# Designing a minibinder for a viral tail protein

The target is a tail protein from a viral metagenome, or possibly one domain of it.

Target sequence: MPTSTIRIFKNKQVGKNASITPGTPVYLGKVGPDARFWMDASWAGSGAIKIVQRICDTPEGTYYQPSTAVATTIVASMAAGRNRFSASLVGSEWFKPRVVEKNIATGTIDLTMIIRY

Starting binder sequence: SEKMRKLVNSPEAIALAKKMAKMSLDELRAEVRKMAKTLTDEQFVAVLVQWFDRSDPENPKEKKQMDVVTDVLEKEYPIIVKMYQNAWIALNQ

Here is the predicted structure of the unmutated complex.
């Protein structure tokens, strides 16, 4: 089973009350229904981060949050450290993970997406 | 922390968070100080969790609101900041 590894953020700084979204989206249009997804995240900050999904039907369109919190949230809360999270993605052709800091802290994030077909 | 999860999702916390979303920056400063005087620390933190969760830092108006509230909290209520950070870490949302 093939595995794709996509580096989303490399030591990217996240400020207080801020979010970051990658410039380059992930294409999911040809991923089969049995594909599985993970986020490998390393957070160095005093608070916690949340990881949610943004989707679009085109690569350069306005990315938006899916309608439900369950479909939106990949990581509800992650304290400092490194962890790998199983991701439940809403079906779309184009996907961007969004890292959100709402915990009155600053820090840096390493984020890798793993796809197993 | 089931007590904190119940407080965050209470009708009282949701209602106050929605009210805060409509306030001017000066009203927000006053409201934060009012909450510090009138709510228990746990109630105060619960409202902050609900309100920050509803706020979008990509919206310029909402970013300014978040920064104003953060400034008051860091300068005047640093213990609340620590409790808020811990509450956020403990909650799966």

Every structure and binding outcome here comes from prediction, and none from measurement.

## Helix contacts around target N17 and I104

The first design makes the swaps F52V and M66L in the starting binder, which serves as the parent, meaning the best design so far. Binder F52 rests against target I104 and binder M66 against target N17, and their backbones hydrogen-bond to target K102 and N17, respectively. Does this design bind more tightly than the parent?

No; predicted binding is far weaker, and the parent stays. The model cannot place the design reliably, so its contacts are unknown. Valine may be too short or branched leucine a poor fit, but the two effects cannot be separated.

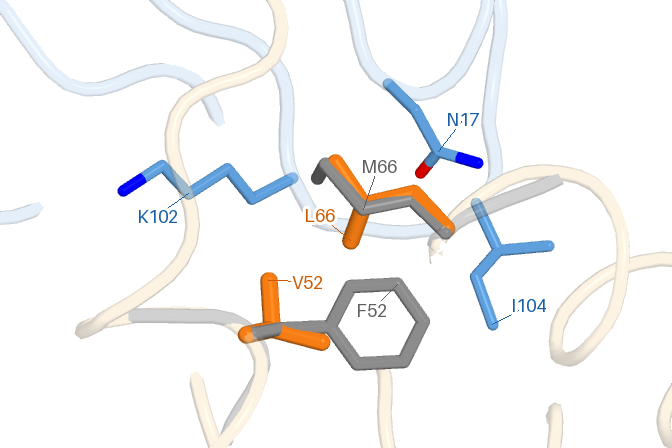
F52V and M66L on the parent's pose, with old side chains gray, new ones orange and target N17, K102 and I104 blue. Only one of the repeated predictions is pictured each time, with dashes for its possible hydrogen bonds; the text follows the consensus of the predictions, so the two can differ.

Next, F52V is joined by M66I and D67F. The parent's F52 touches target I104, while its M66 and D67 both hydrogen-bond to target N17. Do these swaps make the association less stable?

Yes, it is predicted to be much less stable, and no dependable arrangement emerges. Phenylalanine cannot replace the hydrogen bond of D67, although F52V, shared with the previous design, could also be responsible.

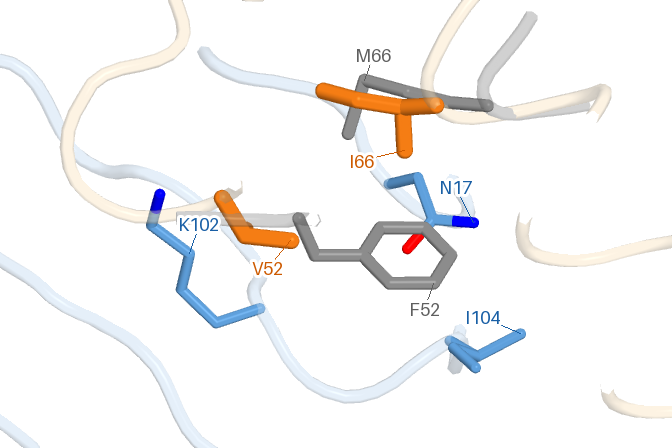
F52V and M66I with target N17, K102 and I104.

## The acidic loop and the helix beside target N103

E58Y and E74W replace two binder acids with aromatics. E58, in a loop, forms salt bridges with target R54 and R98 and a hydrogen bond with target S19. E74 pairs with target K16 and touches target I104. Is this design expected to keep, gain or lose binding?

It is likely to lose a great deal, and its position on the target is unresolved. Neutral rings probably cannot make up for the lost attraction to the target's positive charges.

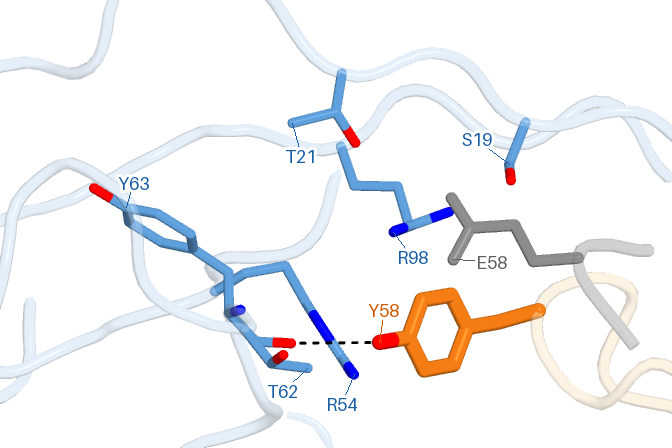
E58Y with nearby target residues, including S19, R54 and R98.

Another design combines E58W with Q85F. Binder E58 faces the target's arginines, while binder Q85 lies against target N103 and hydrogen-bonds to the backbone of target N103 and I104. Does it bind less or more avidly than the parent?

Far less avidly, by prediction. No trustworthy complex is available to inspect, but both swaps put bulky rings where polar groups had specific partners, which plausibly explains the loss.

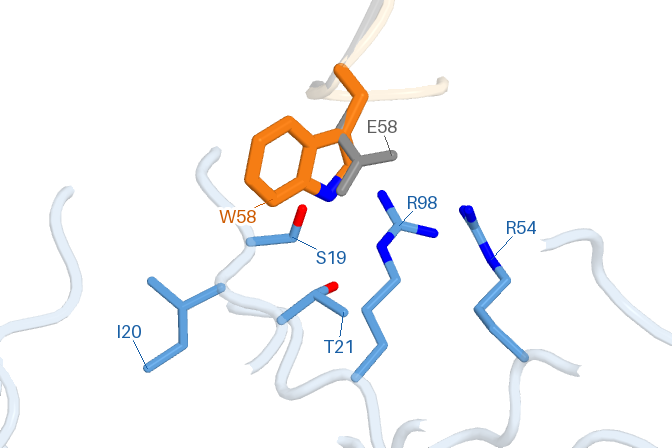
E58W overlaid on the parent's pose, near target S19, R54 and R98.

Now take M4L, T70S and Q85L. In the parent, M4 has no lasting target contact, T70 hydrogen-bonds to target N17 and touches target I104, and Q85 bonds to the target backbone. Is binding tighter?

No; it is computed to be much weaker, with no reliable placement. Leucine is close to glutamine in size but lacks its amide, and serine keeps threonine's hydroxyl but lacks its methyl. Either omission could matter, as could an indirect effect of M4L.

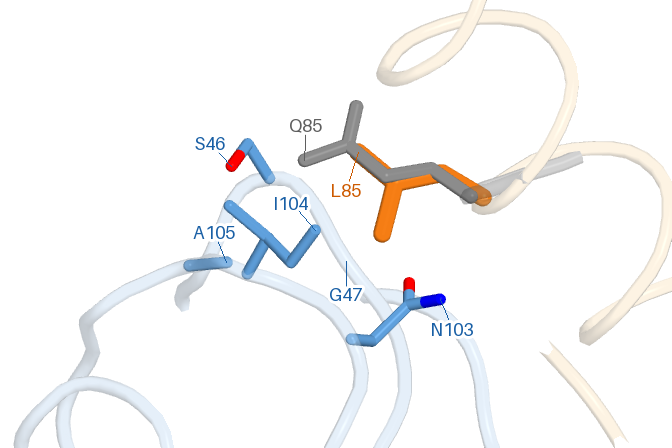
Q85L overlaid on the parent's pose, beside target N103, I104 and A105.

D67Q, T70Y and Q85Y change the binder's two side chains that hydrogen-bond to target N17, along with the glutamine beside target N103. Does the association become less stable?

Yes, its predicted stability drops sharply, and the model finds no convincing fit. All three new side chains can form hydrogen bonds, which suggests that the size and reach of a polar group matter too.

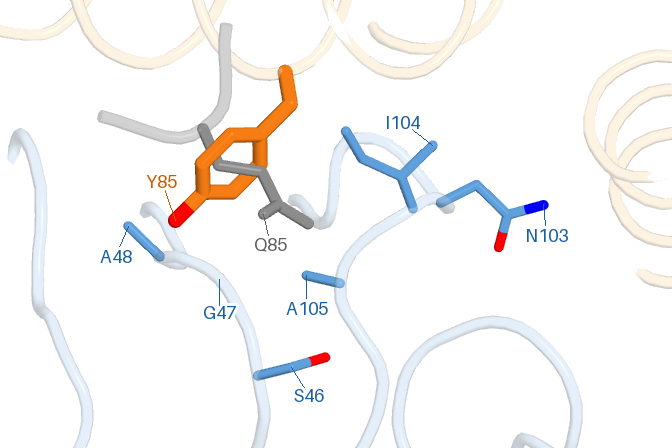
Q85Y among target S46, G47, A48, N103, I104 and A105.

M66L returns, this time with Y84H and Q85N. Binder M66 touches target N17. Binder Y84 lies along target K102, N103 and I104 and, like Q85, hydrogen-bonds to that loop's backbone. Should we expect binding to be kept, gained or lost?

A large loss is predicted, and the new contacts cannot be read with confidence. Histidine and asparagine are polar but shorter than the residues they replace, so they may fall short of the target backbone.

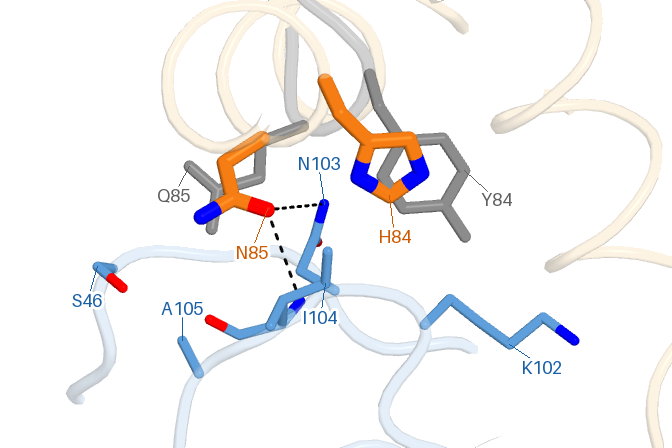
Q85N and Y84H near target K102, N103 and I104.

E58F and Q85M revisit the binder's salt bridges to target R54 and R98 and its hydrogen bonds to target N103 and I104. Does this pairing bind less or more avidly?

Much less avidly in the model, which settles on no clear complex. Methionine offers glutamine's flexibility without its amide, and phenylalanine has no charge, so lost polar contacts are again a reasonable explanation.

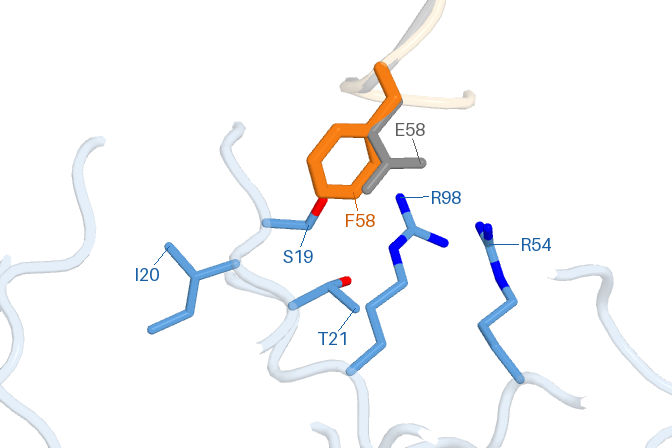
E58F laid onto the parent's pose, with target S19, R54 and R98.

Consider T70V, Q85E and I89V. The parent's T70 contacts target N17 and I104, its Q85 bonds to the backbone of target N103 and I104, and its I89 touches target A79. Does this design hold the target more tightly?

No; predicted binding is far weaker, and the geometry is uncertain. Shapes change little, but V70 has no hydroxyl and charged E85 cannot donate a side-chain hydrogen bond to a backbone carbonyl. These changes may matter, though the shorter V89 cannot be excluded.

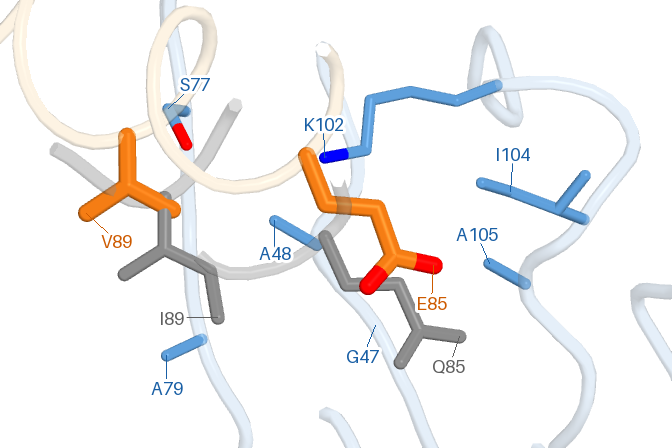
Q85E and I89V with target residues including A48, A79 and I104.

E58D and T70A shorten two binder side chains, one reaching target S19, R54 and R98 and the other target N17 and I104. Is the association destabilized?

Yes, severely, according to the prediction, which gives no reliable pose. The loop keeps its charge, so aspartate may lack the reach, or the loss of threonine's contacts may be enough. The starting binder is still the parent.

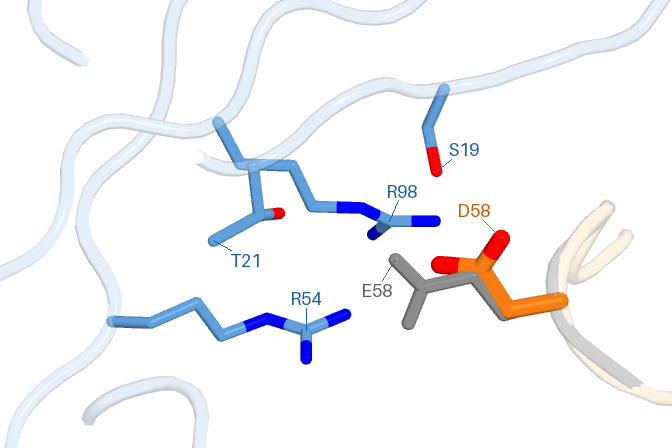
E58D on the parent's pose, with target S19, T21, R54 and R98.

## The loop beside target K102 and its surroundings

The next swaps are T40S, S55A and A90E. Binder S55 hydrogen-bonds to target K102 through its backbone, while T40 and A90 make no consistent target contact. Is the design expected to keep, gain or lose binding?

It is likely to gain substantially, and it becomes the parent with all three swaps. A55 keeps the backbone bond, which needs no serine hydroxyl. Elsewhere, binder M66 now touches target K102 and binder I89 touches target A48. The swapped residues' own contacts do not explain the gain. A subtle change in the binder's shape is possible, but no single swap can take the credit.

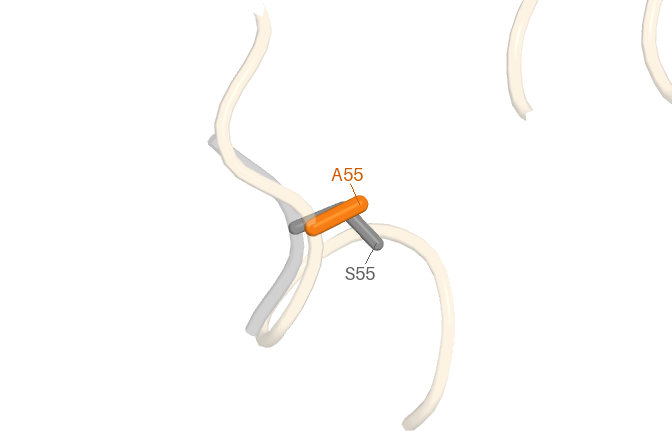
S55A, with no target residue near enough to be drawn.

F52I and P57L are made in this new parent, where F52 leans on target I104 and bonds through its backbone to target K102, and P57 sits against target N17, A18 and K102. Is binding less or more avid?

It is predicted to be far less avid. I52 keeps the backbone bond but rests on target K102 instead of I104, and L57 touches the same residues as proline did. However, binder D56 loses its salt bridge to target R98, and binder K63 and M66 lose hydrogen bonds to target K16 and N17, respectively. Proline's rigidity or phenylalanine's bulk may help hold these neighbors in position.

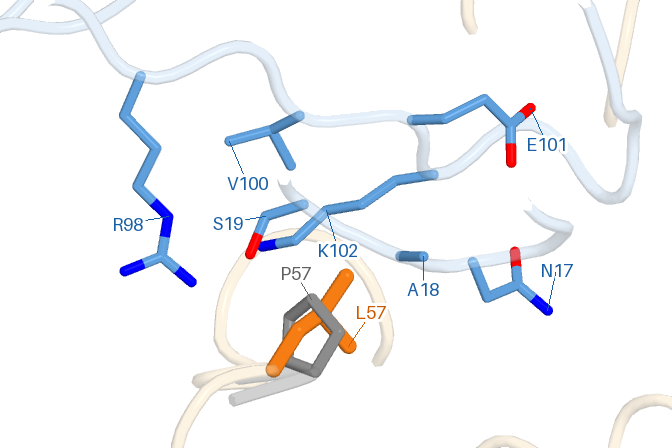
P57L with target residues including N17, A18, R98 and K102.

D67L and V81I alter the binder's aspartate that hydrogen-bonds to target N17 and its valine that touches target I104. Does this design bind more tightly than the parent?

No; computed binding is much weaker, without a credible bound arrangement. Leucine's side chain cannot hydrogen-bond to target N17, and the larger isoleucine may crowd target I104.

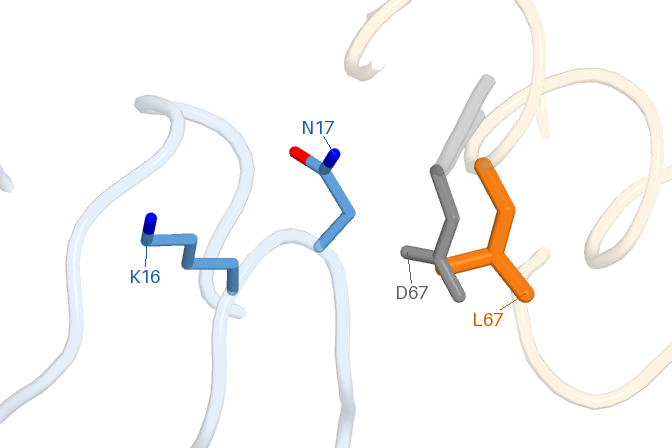
D67L beside target K16 and N17.

Take A55G, D56E and L73V together. In the parent, the A55 backbone bonds to target K102, D56 forms a salt bridge with target R98, and L73 only grazes target I104. Do the swaps make the association less stable?

Yes, far less stable in the model, and the binder shifts. E56 now contacts target V14, G15 and V99 and lies near the like charge of target E101, while G55 only brushes the target. Binder P57 and P60 meet target I20, and binder E62 pairs with target R98, but positions 52, 53 and 55 lose their backbone bonds to target K102. Flexible glycine and a longer acid may together favor a different loop placement.

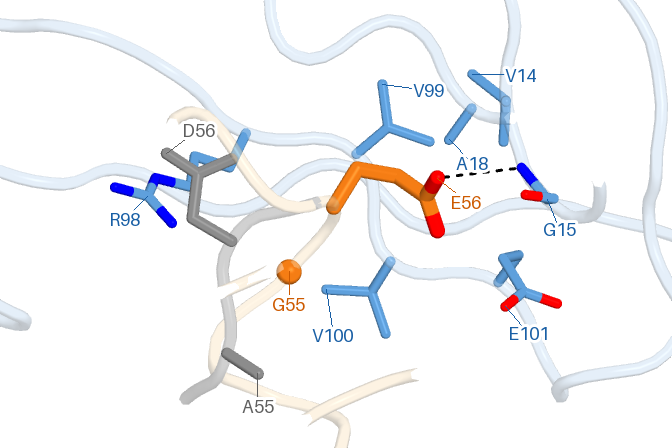
D56E and A55G, with the parent laid onto the new pose, near target V14, G15, R98, V99 and E101.

P57W, E58Q and T70R come next. Binder P57 nestles against target N17, A18 and K102, binder E58 pairs with target R54 and R98, and binder T70 contacts target N17 and I104. Is binding expected to hold, rise or fall?

It is expected to fall steeply, and the design cannot be placed with any certainty. Glutamine gives up the negative charge, while tryptophan and arginine may be too large for the space around target N17.

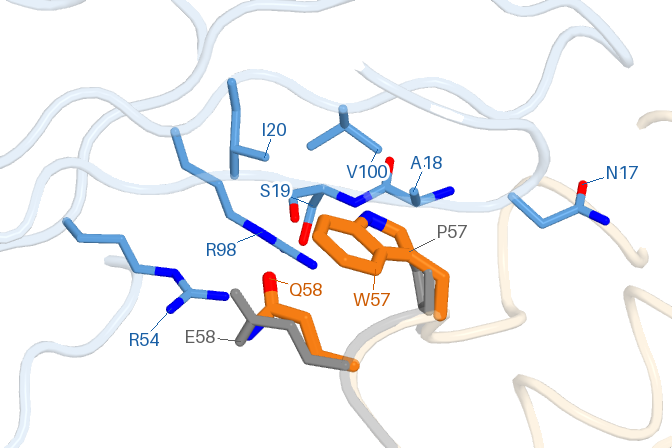
P57W and E58Q on the parent's pose, with target N17, A18, R54 and R98.

## Charges along the binder's helices

D53E and E74F change two binder acids that pair with lysines. D53 forms a salt bridge with target K50 and a backbone hydrogen bond to target K102, while E74 pairs with target K16 and touches target I104. Does this design bind less or more avidly?

Much less avidly, as predicted, with no well-defined complex. F74 cannot form a salt bridge, and the longer E53 may sit poorly despite keeping its charge.

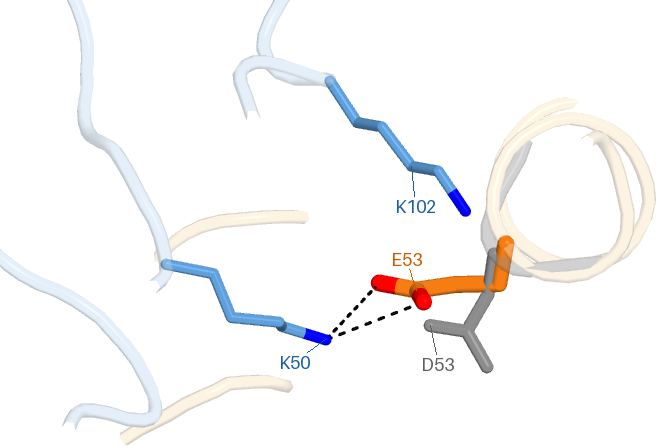
D53E with target K50 and K102.

E62Q and N86D remove a negative charge from one binder helix and add one to another. Neither original residue touches the target consistently. Does this design bind more tightly than the parent?

Yes, it is predicted to bind more tightly, and both swaps are kept. Neither new residue makes a lasting target contact, although binder W88 now also rests against target K50. The effect is presumably indirect, and the contacts do not reveal which swap produces it.

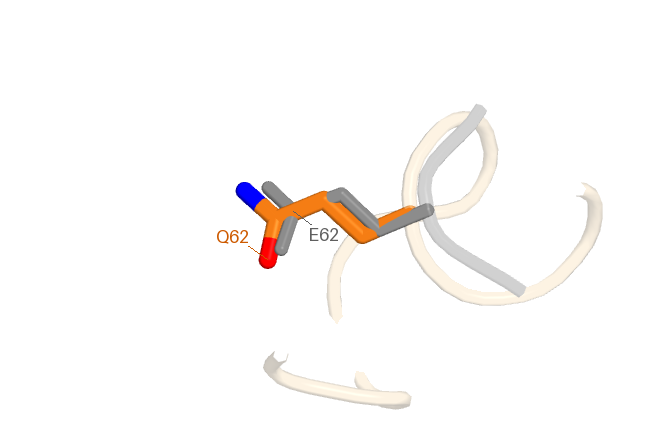
E62Q, with no target residue close enough to appear.

## The whole interface

The best design carries T40S, S55A, E62Q, N86D and A90E, and is predicted to bind far better than the starting binder, with a confidently modelled interface.

Final binder sequence: SEKMRKLVNSPEAIALAKKMAKMSLDELRAEVRKMAKTLSDEQFVAVLVQWFDRADPENPKQKKQMDVVTDVLEKEYPIIVKMYQDAWIELNQ

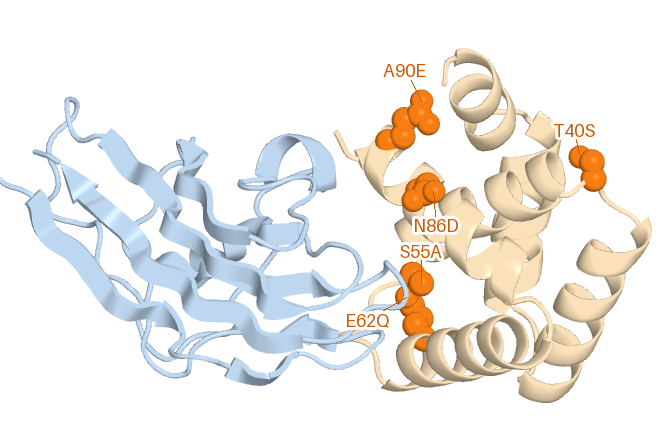
The final complex, with the target pale blue, the binder pale orange and the side chains changed from the start as orange spheres.

The predictions favor a binder that fits closely around the target loop from K102 to I104. The binder backbone at 52, 53 and 55 hydrogen-bonds to target K102, while binder Y84 and Q85 supply polar groups long enough to reach the loop's backbone. Compact T70 and V81 meet target I104, aromatic W88 spans target A48, K50, K102 and N103, and hydrophobic I89 touches target A48. Binder N92 adds a hydrogen bond to target K50.

They also favor acids opposite the target's positive charges: binder D56 with target R98, binder E58 with target R54, and binder E74 with target K16. Around target N17, they favor small hydrogen-bonding side chains at binder 67 and 70, with P57 and M66 fitted alongside and K63 reaching the target backbone.

The predictions argue against trading these polar contacts for bulky or hydrophobic groups, altering their reach, shrinking F52 or loosening the binder loop. Because swaps always come in groups, these cautions apply to combinations more firmly than to any one position. Both predicted gains leave the contacting side chains intact and change only residues that touch the target through their backbone or have no steady contact with it.